# Reading a protein interface: a minibinder for Trichinella myoglobin

The target is myoglobin from Trichinella, and the sequence shown may cover just one domain of the protein.

Target sequence: MKWIFVFITVALGLAYASDTSSCDLIKEQWAKIEINNENGGELYKWFFTEKPEFATYFQLDNVNPAEIAKTERFQALGKAFLERVKKLVNVCDDEKKLKSEVTILKNEHDPRNVGLDQLKQVRPILVKFLQSKTGLTDQQTSAWDEMLKKFEAAYKSL

We begin with a helical minibinder of 70 residues.

Starting binder: QEEDLTEDEKKKRRIQQEMYEEAKENLKKTKDPKKKKALRQMIKAFEEAAKKGTFLLGSIPFIALALMNQ

Predicted structure:
Amino acid sequence: MKWIFVFITVALGLAYASDTSSCDLIKEQWAKIEINNENGGELYKWFFTEKPEFATYFQLDNVNPAEIAKTERFQALGKAFLERVKKLVNVCDDEKKLKSEVTILKNEHDPRNVGLDQLKQVRPILVKFLQSKTGLTDQQTSAWDEMLKKFEAAYKSL
Amino acid sequence: QEEDLTEDEKKKRRIQQEMYEEAKENLKKTKDPKKKKALRQMIKAFEEAAKKGTFLLGSIPFIALALMNQ
């Protein structure tokens, strides 16, 4: 009986914290991360660390991810990627605006045979980046999973 | 046109142009059919972005991932 009440209380507490939406939790976490050249490069460090074959598409041999993270090019590439994620984070609580941003992304990628599967492959890399910058709690992980579900629903509705 | 761009946007345009020129040079040197296909797709993407006056840099990882899966 007591632990049933503890579980119910925790679940109700999570529902109460869900009046603070998953989107609000993501926005709070994201606000701790400056979108700058250093963090842009660090994102690409994780791209090359997690997917070493990625280097082929940049004509790089024997890539050292930490050295790549410091180059002007990959700092700019990573910064631009983070700016795109910020646009999605900024609208994650507005279904209409989210669908509009997802439409832009879909239109950019469809001509290049980039679909939802490729867009989702970035999630493990984003997870590594978030862990390295702010840490990543189970609650924050669930919030990002919920955002991914909203993204997928918007993407499929197009 | 260039006078309408921020300093950050000018930097993005320069880097995008550099990557485009490098992709064209690398296409001439590359023998591997898979790499050649990837370079042609990237070159096409850069040319379309230039036509539209848009920046592709935030989309490059997704394009590369799609090419890896072909």

The site is mostly helical. It combines an aromatic and aliphatic patch, including target Phe54, Tyr57, Phe58, Leu77 and Phe81, with charged residues such as target Glu72, Arg73, Glu83 and Arg112. The binder's first helix makes mainly salt bridges, its second lies beside target Tyr57 and Arg112, and its third meets the hydrophobic patch.

All structures and binding effects here are predictions from modelled interfaces, and none is measured. Every mutation is in the binder, and each mutant is compared with its parent, the best design up to that point.

## 1. p.Glu18Lys

Binder Glu18, in the first helix, forms a salt bridge with target Arg73. The mutation reverses its charge, and the predicted effect is affinity-reducing.

Lys18 finds no lasting partner on the target. The likely cost lies in replacing an attraction with a positive charge near an arginine. The parent stays.

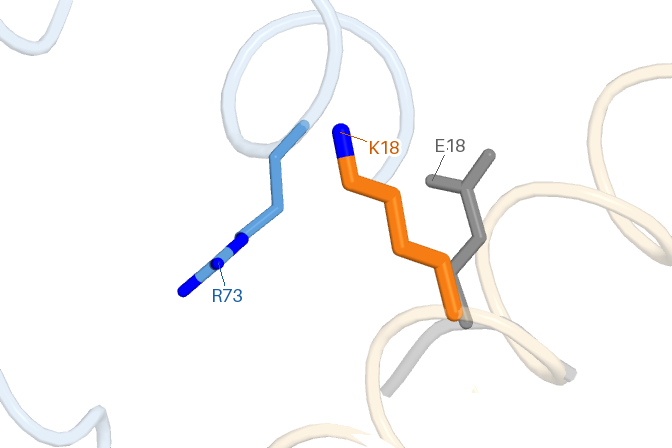
The p.Glu18Lys site beside target Arg73, with the old side chain in gray, the new one in orange and target residues in blue. Only one of the repeated predictions is pictured each time, with dashes for its possible hydrogen bonds; the description keeps to bonds found in a majority of the models.

## 2. p.Leu65Lys

Binder Leu65, in the third helix, rests against target Lys51, Phe54 and Gln118. Computed scoring places p.Leu65Lys below the parent.

Lys65 forms a salt bridge with target Glu53 and lies against Phe54 and Gln121. Elsewhere, binder Met42 reaches target Tyr57, while binder Ala64 loses target Phe54. The new ion pair apparently cannot repay the cost of putting a charge where a branched hydrocarbon covered an aromatic ring. The mutation is dropped.

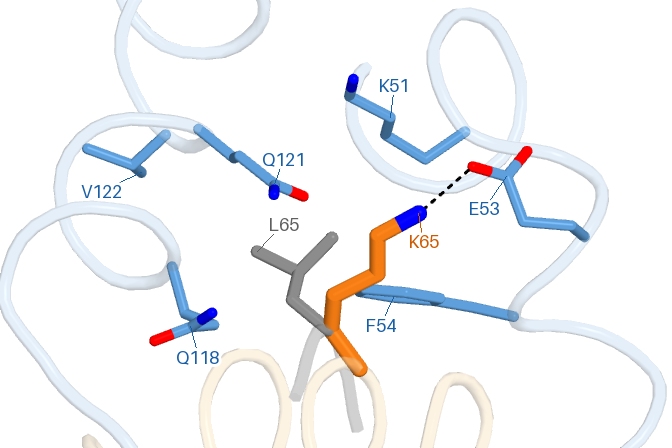
The p.Leu65Lys site with target Lys51, Glu53, Phe54, Gln118, Gln121 and Val122.

## 3. p.Phe55His

Binder Phe55 sits in the loop before the third helix and has no consistent contact with the target. Under p.Phe55His, predicted binding is better.

His55 only grazes target Glu108. Around target Tyr57 the packing shifts, with binder Met42 moving in and Ala38 moving off, and binder Lys35 loses target Thr56. A more polar ring may suit this loop, but the contacts do not clearly explain the gain. This mutant becomes the parent.

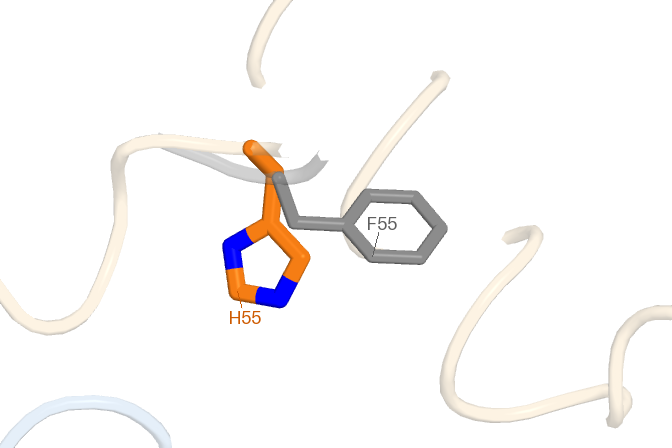
The p.Phe55His site, with no target residue near enough to be drawn.

## 4. p.Lys35Leu

In this parent, binder Lys35 of the second helix holds no stable contact with the target. The p.Lys35Leu variant should bind about as well as the parent.

Leu35 settles against target Thr56 and Tyr57. Binder Ala38 regains that tyrosine, but binder Met42 loses it, so the gains and the loss may simply cancel. The parent keeps its lysine.

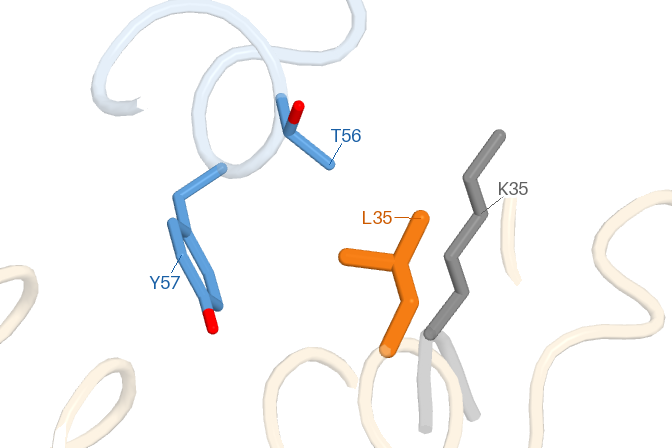
The p.Lys35Leu site with target Thr56 and Tyr57.

## 5. p.Met19Arg

Binder Met19, in the first helix, nestles among target Phe58, Arg73 and Leu77. With p.Met19Arg, modelled binding comes out far weaker than for the parent.

The mutant yields no reliable bound arrangement, so we cannot describe its contacts. Methionine is flexible and nonpolar, and arginine in its place would presumably bring a charge into a greasy recess already bordered by a positive residue. Met19 stays.

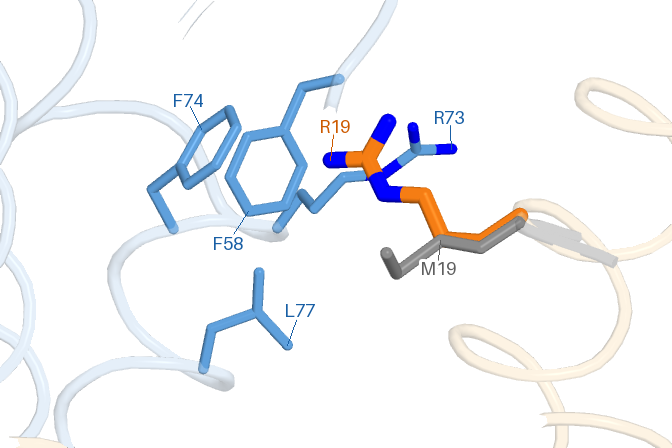
The p.Met19Arg mutant laid onto the parent's pose, with target Phe58, Arg73, Phe74 and Leu77.

## 6. p.Gly58Ala and p.Asn69Gln

Both positions belong to the binder's third helix. Gly58 lightly brushes target Ala80, Phe81 and Arg84, and Asn69 is at the edge of contact with target Gln118 and Gln121. Together, the mutations are predicted to be affinity-enhancing.

Ala58 fits against target Ala80 and Arg84, and Gln69 hydrogen-bonds to target Gln118. Binder Leu57 also gains target Ala76, and binder Ile60 gains target Leu77. Each mutation adds one carbon, which plausibly closes a small gap, and alanine favors a helix more than glycine does. Neither is tested alone, so we cannot divide the credit. Both are carried forward.

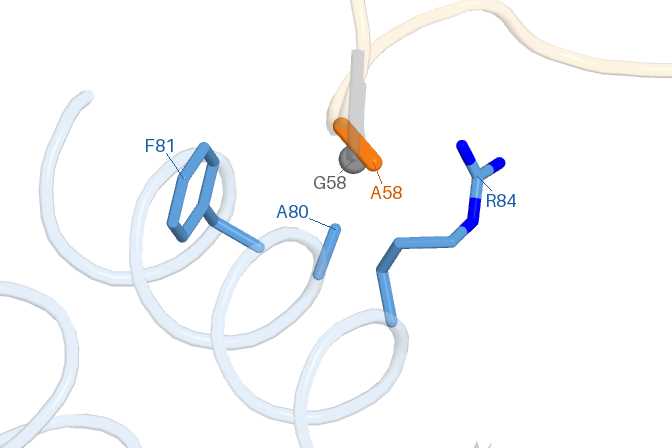
The p.Gly58Ala site with target Ala80, Phe81 and Arg84.

## 7. p.Ile63Leu

Binder Ile63, in the third helix, leans on target Arg112. Scoring of the modelled p.Ile63Leu complex places it below the parent.

Leu63 makes only glancing contact with target Arg112 and Val114. Leucine and isoleucine are isomers, so shape is the probable cause: moving the branch one carbon outward seems to loosen the fit against the arginine. Ile63 is retained.

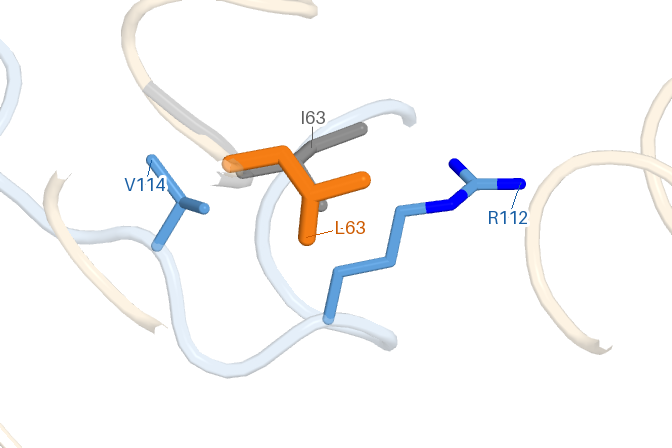
The p.Ile63Leu site with target Arg112 and Val114.

## 8. p.Asn26Ala

Binder Asn26, late in the first helix, touches Gln59 in a target loop. Under p.Asn26Ala, computed binding is essentially unaffected.

Ala26 still touches target Gln59. A methyl group seems sufficient here, which suggests that the asparagine's amide contributes little. With nothing gained, the parent is unchanged.

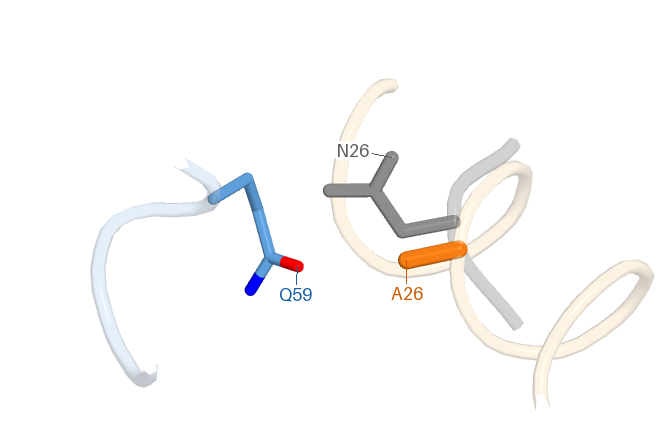
The p.Asn26Ala site beside target Gln59.

## 9. p.Lys35His and p.Leu65Arg

In the current parent, binder Lys35 just skims target Thr56, while binder Leu65 lies against target Phe54, Gln118 and Gln121. The double mutant is expected to bind far less tightly than the parent.

His35 has no persistent target contact. Arg65 stays against target Phe54 and hydrogen-bonds to Gln121, but brings its charge close to target Lys51. Binder Pro61 loses target Phe81, and binder Leu67 loses target Tyr57. Given the lysine in mutant 2, a positive charge at position 65 is a reasonable suspect, although His35 may share the blame. Neither mutation is kept.

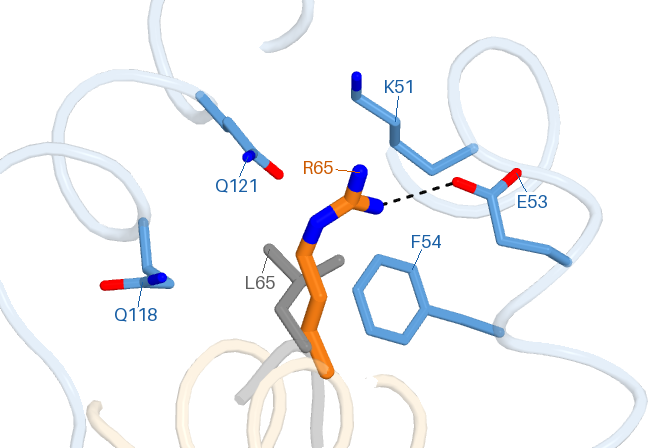
The p.Leu65Arg site with target Lys51, Glu53, Phe54, Gln118 and Gln121.

## 10. p.Leu65Ile

Here binder Leu65, the neighbor of target Phe54, Gln118 and Gln121, is exchanged for its isomer. With p.Leu65Ile, predicted binding comes out about equal to the parent's.

Ile65 preserves those contacts and also reaches target Lys51. Unlike position 63, this position appears to accept either branching pattern, provided the side chain remains nonpolar. Leu65 stays.

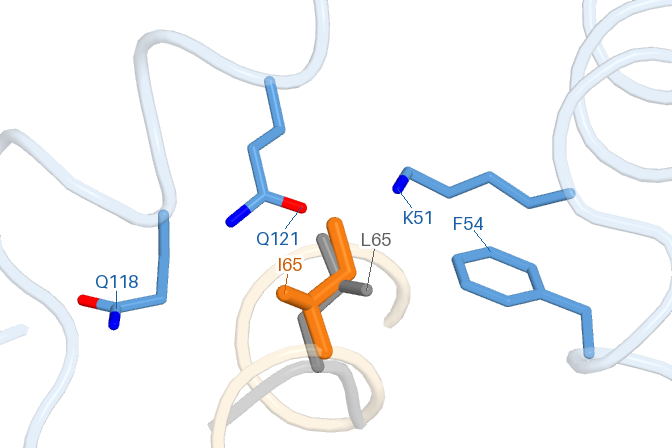
The p.Leu65Ile site with target Lys51, Phe54, Gln118 and Gln121.

## 11. p.Asn26Tyr and p.Leu57Tyr

Binder Asn26 touches target Gln59, and binder Leu57, near the start of the third helix, sits against target Ala76 and Leu77. The predicted effect of two tyrosines here is strongly affinity-reducing.

Tyr26 keeps target Gln59 and hydrogen-bonds to the backbone of target Thr56. Tyr57 of the binder keeps target Leu77 but not Ala76. Binder Lys35 and Ala38 gain contacts, whereas the salt bridge from binder Glu48 to target Arg112 breaks, and binder Ile15 and Ala58 lose target Glu72 and Ala80, respectively. Such scattered changes suggest that added bulk shifts the binder, though this mutant cannot tell us which ring is responsible. Both are discarded.

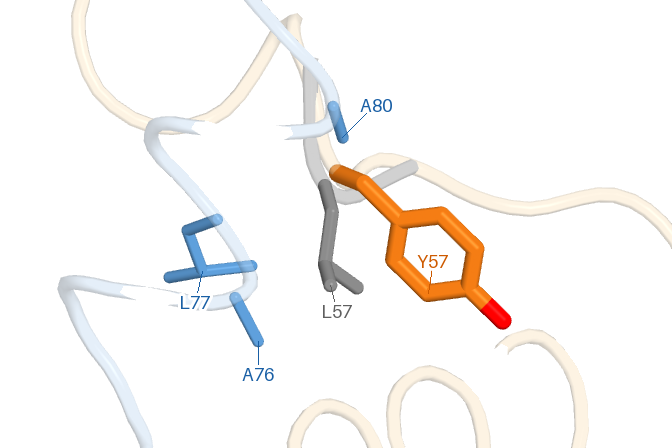
The p.Leu57Tyr site with target Ala76, Leu77 and Ala80.

## 12. p.Lys35Leu

This mutation returns in a parent that now carries Ala58 and Gln69, and in which binder Lys35 makes marginal contact with target Thr56. Computed scoring places p.Lys35Leu above the parent.

Leu35 lies against target Tyr57 and Gln59, and this time binder Met42 keeps its hold on the tyrosine. Binder Leu57 trades target Ala76 for Ala80, and binder Leu65 gains target Glu53. Binder Ala58 and Ile60 lose target Ala80 and Phe58, respectively, and binder Glu18 ends up near the like-charged target Glu72.

Fuller nonpolar cover of target Tyr57 may account for the gain. The contrast with mutant 4 suggests that a mutation's value can depend on its background. This mutant becomes the parent.

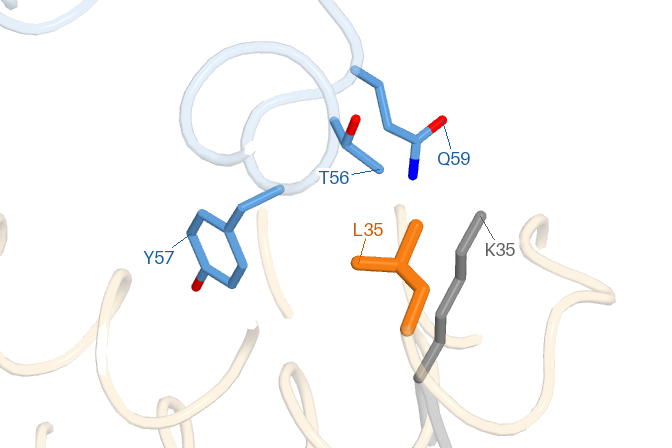
The p.Lys35Leu site with target Thr56, Tyr57 and Gln59.

## 13. p.Asn26His

Binder Asn26 still touches target Gln59, which it now shares with binder Leu35. Under p.Asn26His, modelled binding is worse.

His26 keeps that contact, but binder Leu35 loses it, and binder Leu57 loses target Ala80. Other changes look favorable: binder Glu18 leaves target Glu72 to pair with Arg73, binder Glu22 gains a backbone hydrogen bond with target Gln59, and binder Ile60 regains target Phe58. The contacts therefore give no clear answer. Crowding by a ring would fit the results with alanine and tyrosine. Asn26 stays.

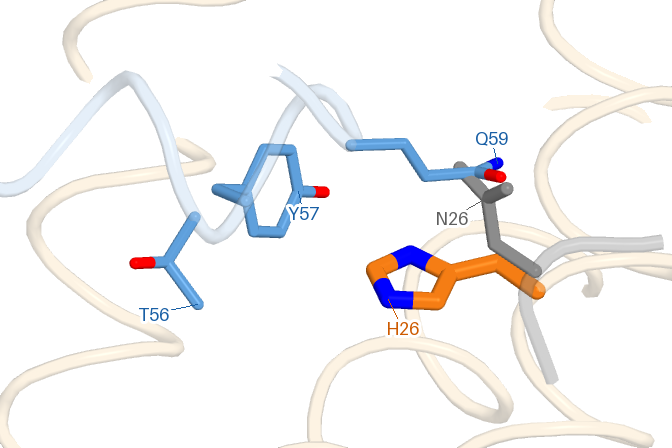
The p.Asn26His site with target Thr56, Tyr57 and Gln59.

## 14. p.Leu57Tyr

Binder Leu57 now rests on target Leu77 and Ala80, and here it is changed alone. The p.Leu57Tyr variant should bind far less tightly than the parent.

The tyrosine keeps the same neighbors. Binder Leu56 loses target Arg112, and binder Glu18 moves away from target Glu72, which hardly explains so large a drop. A long, rigid ring with a hydroxyl may fit this aliphatic surface poorly. The mutation could thus account for much of the loss in mutant 11, although the parents differ. Leu57 is retained.

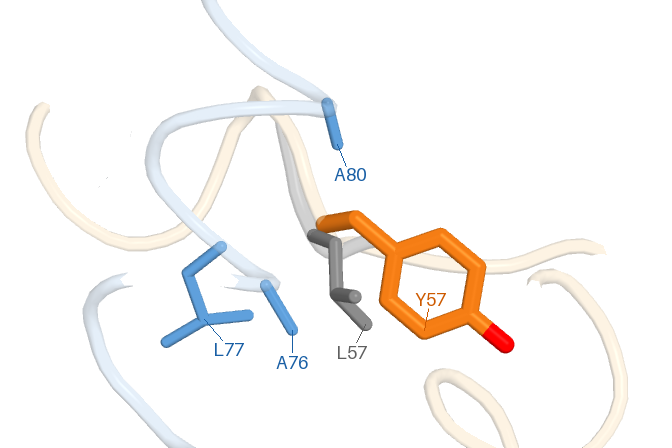
The p.Leu57Tyr site with target Ala76, Leu77 and Ala80.

## 15. p.Ala45Leu

Binder Ala45, in the second helix, sits against target Arg112. With p.Ala45Leu, predicted binding comes out weaker than for the parent.

Although larger, Leu45 makes no sustained target contact. Binder Met19 loses target Phe58, and binder Leu35 loses target Tyr57. Gains elsewhere, including a salt bridge from binder Glu18 to target Arg73 and a hydrogen bond from binder Asn26 to target Gln59, do not compensate. Probably only a small side chain allows close approach here. Ala45 stays.

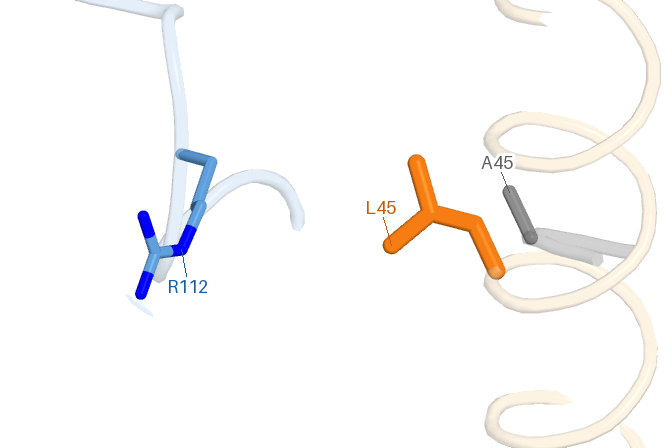
The p.Ala45Leu site beside target Arg112.

## 16. p.Met42Gly

Binder Met42, in the second helix, lies against target Tyr57. The predicted effect of p.Met42Gly is strongly affinity-reducing.

Gly42 no longer reaches the target. The salt bridge from binder Glu48 to target Arg112 disappears, as does the contact of binder Leu57 with target Ala80, although binder Phe62 and Met68 gain target His109 and Phe54, respectively. Glycine removes packing against the tyrosine and may also destabilize the helix. The mutation is dropped.

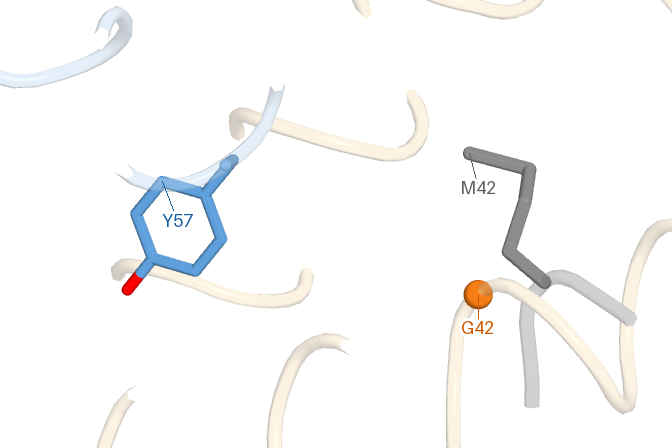
The p.Met42Gly site beside target Tyr57.

## The resulting design and its site

The best design is mutant 12, which carries p.Lys35Leu, p.Phe55His, p.Gly58Ala and p.Asn69Gln. It is predicted to bind far better than the starting design, and its interface is modelled with confidence.

Final binder: QEEDLTEDEKKKRRIQQEMYEEAKENLKKTKDPKLKKALRQMIKAFEEAAKKGTHLLASIPFIALALMQQ

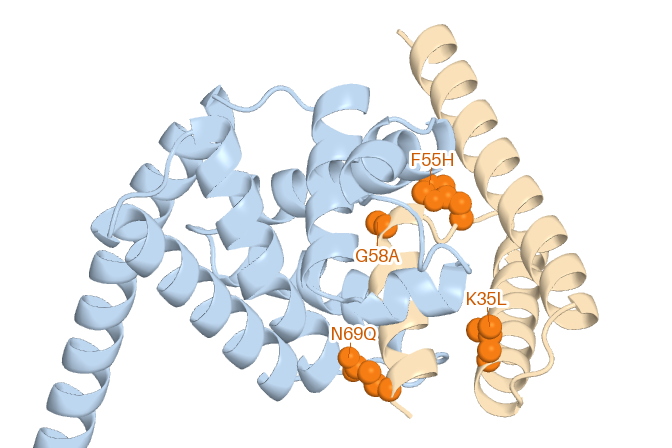
The whole final complex, with the target in pale blue, the binder in pale orange and the side chains that differ from the start as orange spheres.

The predictions favor a closely fitted nonpolar center. Binder Met19 meets target Phe58 and Leu77, while binder Leu35 and Met42 cover target Tyr57. Binder Pro61 and Phe62, never varied, lie among the target's aromatic residues, and binder Ser59, also untested, hydrogen-bonds to target Glu108 and His109. On the binder, the preferred side chains are leucine at 57, isoleucine at 63, leucine or isoleucine at 65, and small residues at 26 and 45. His55 is favored for unclear reasons, and Ala58 and Gln69 are favored as a pair.

Around this center, the model pairs binder Asp8, Lys12, Arg14, Glu22 and Glu48 with target Lys79, Glu83, Glu72, Arg73 and Arg112, respectively. Glutamate is preferred over lysine at binder position 18, even though the final design lacks its salt bridge. In the binder, the predictions argue against positive charge at 18, 19 and 65, rings at 26 and 57, extra bulk at 45, and glycine at 42.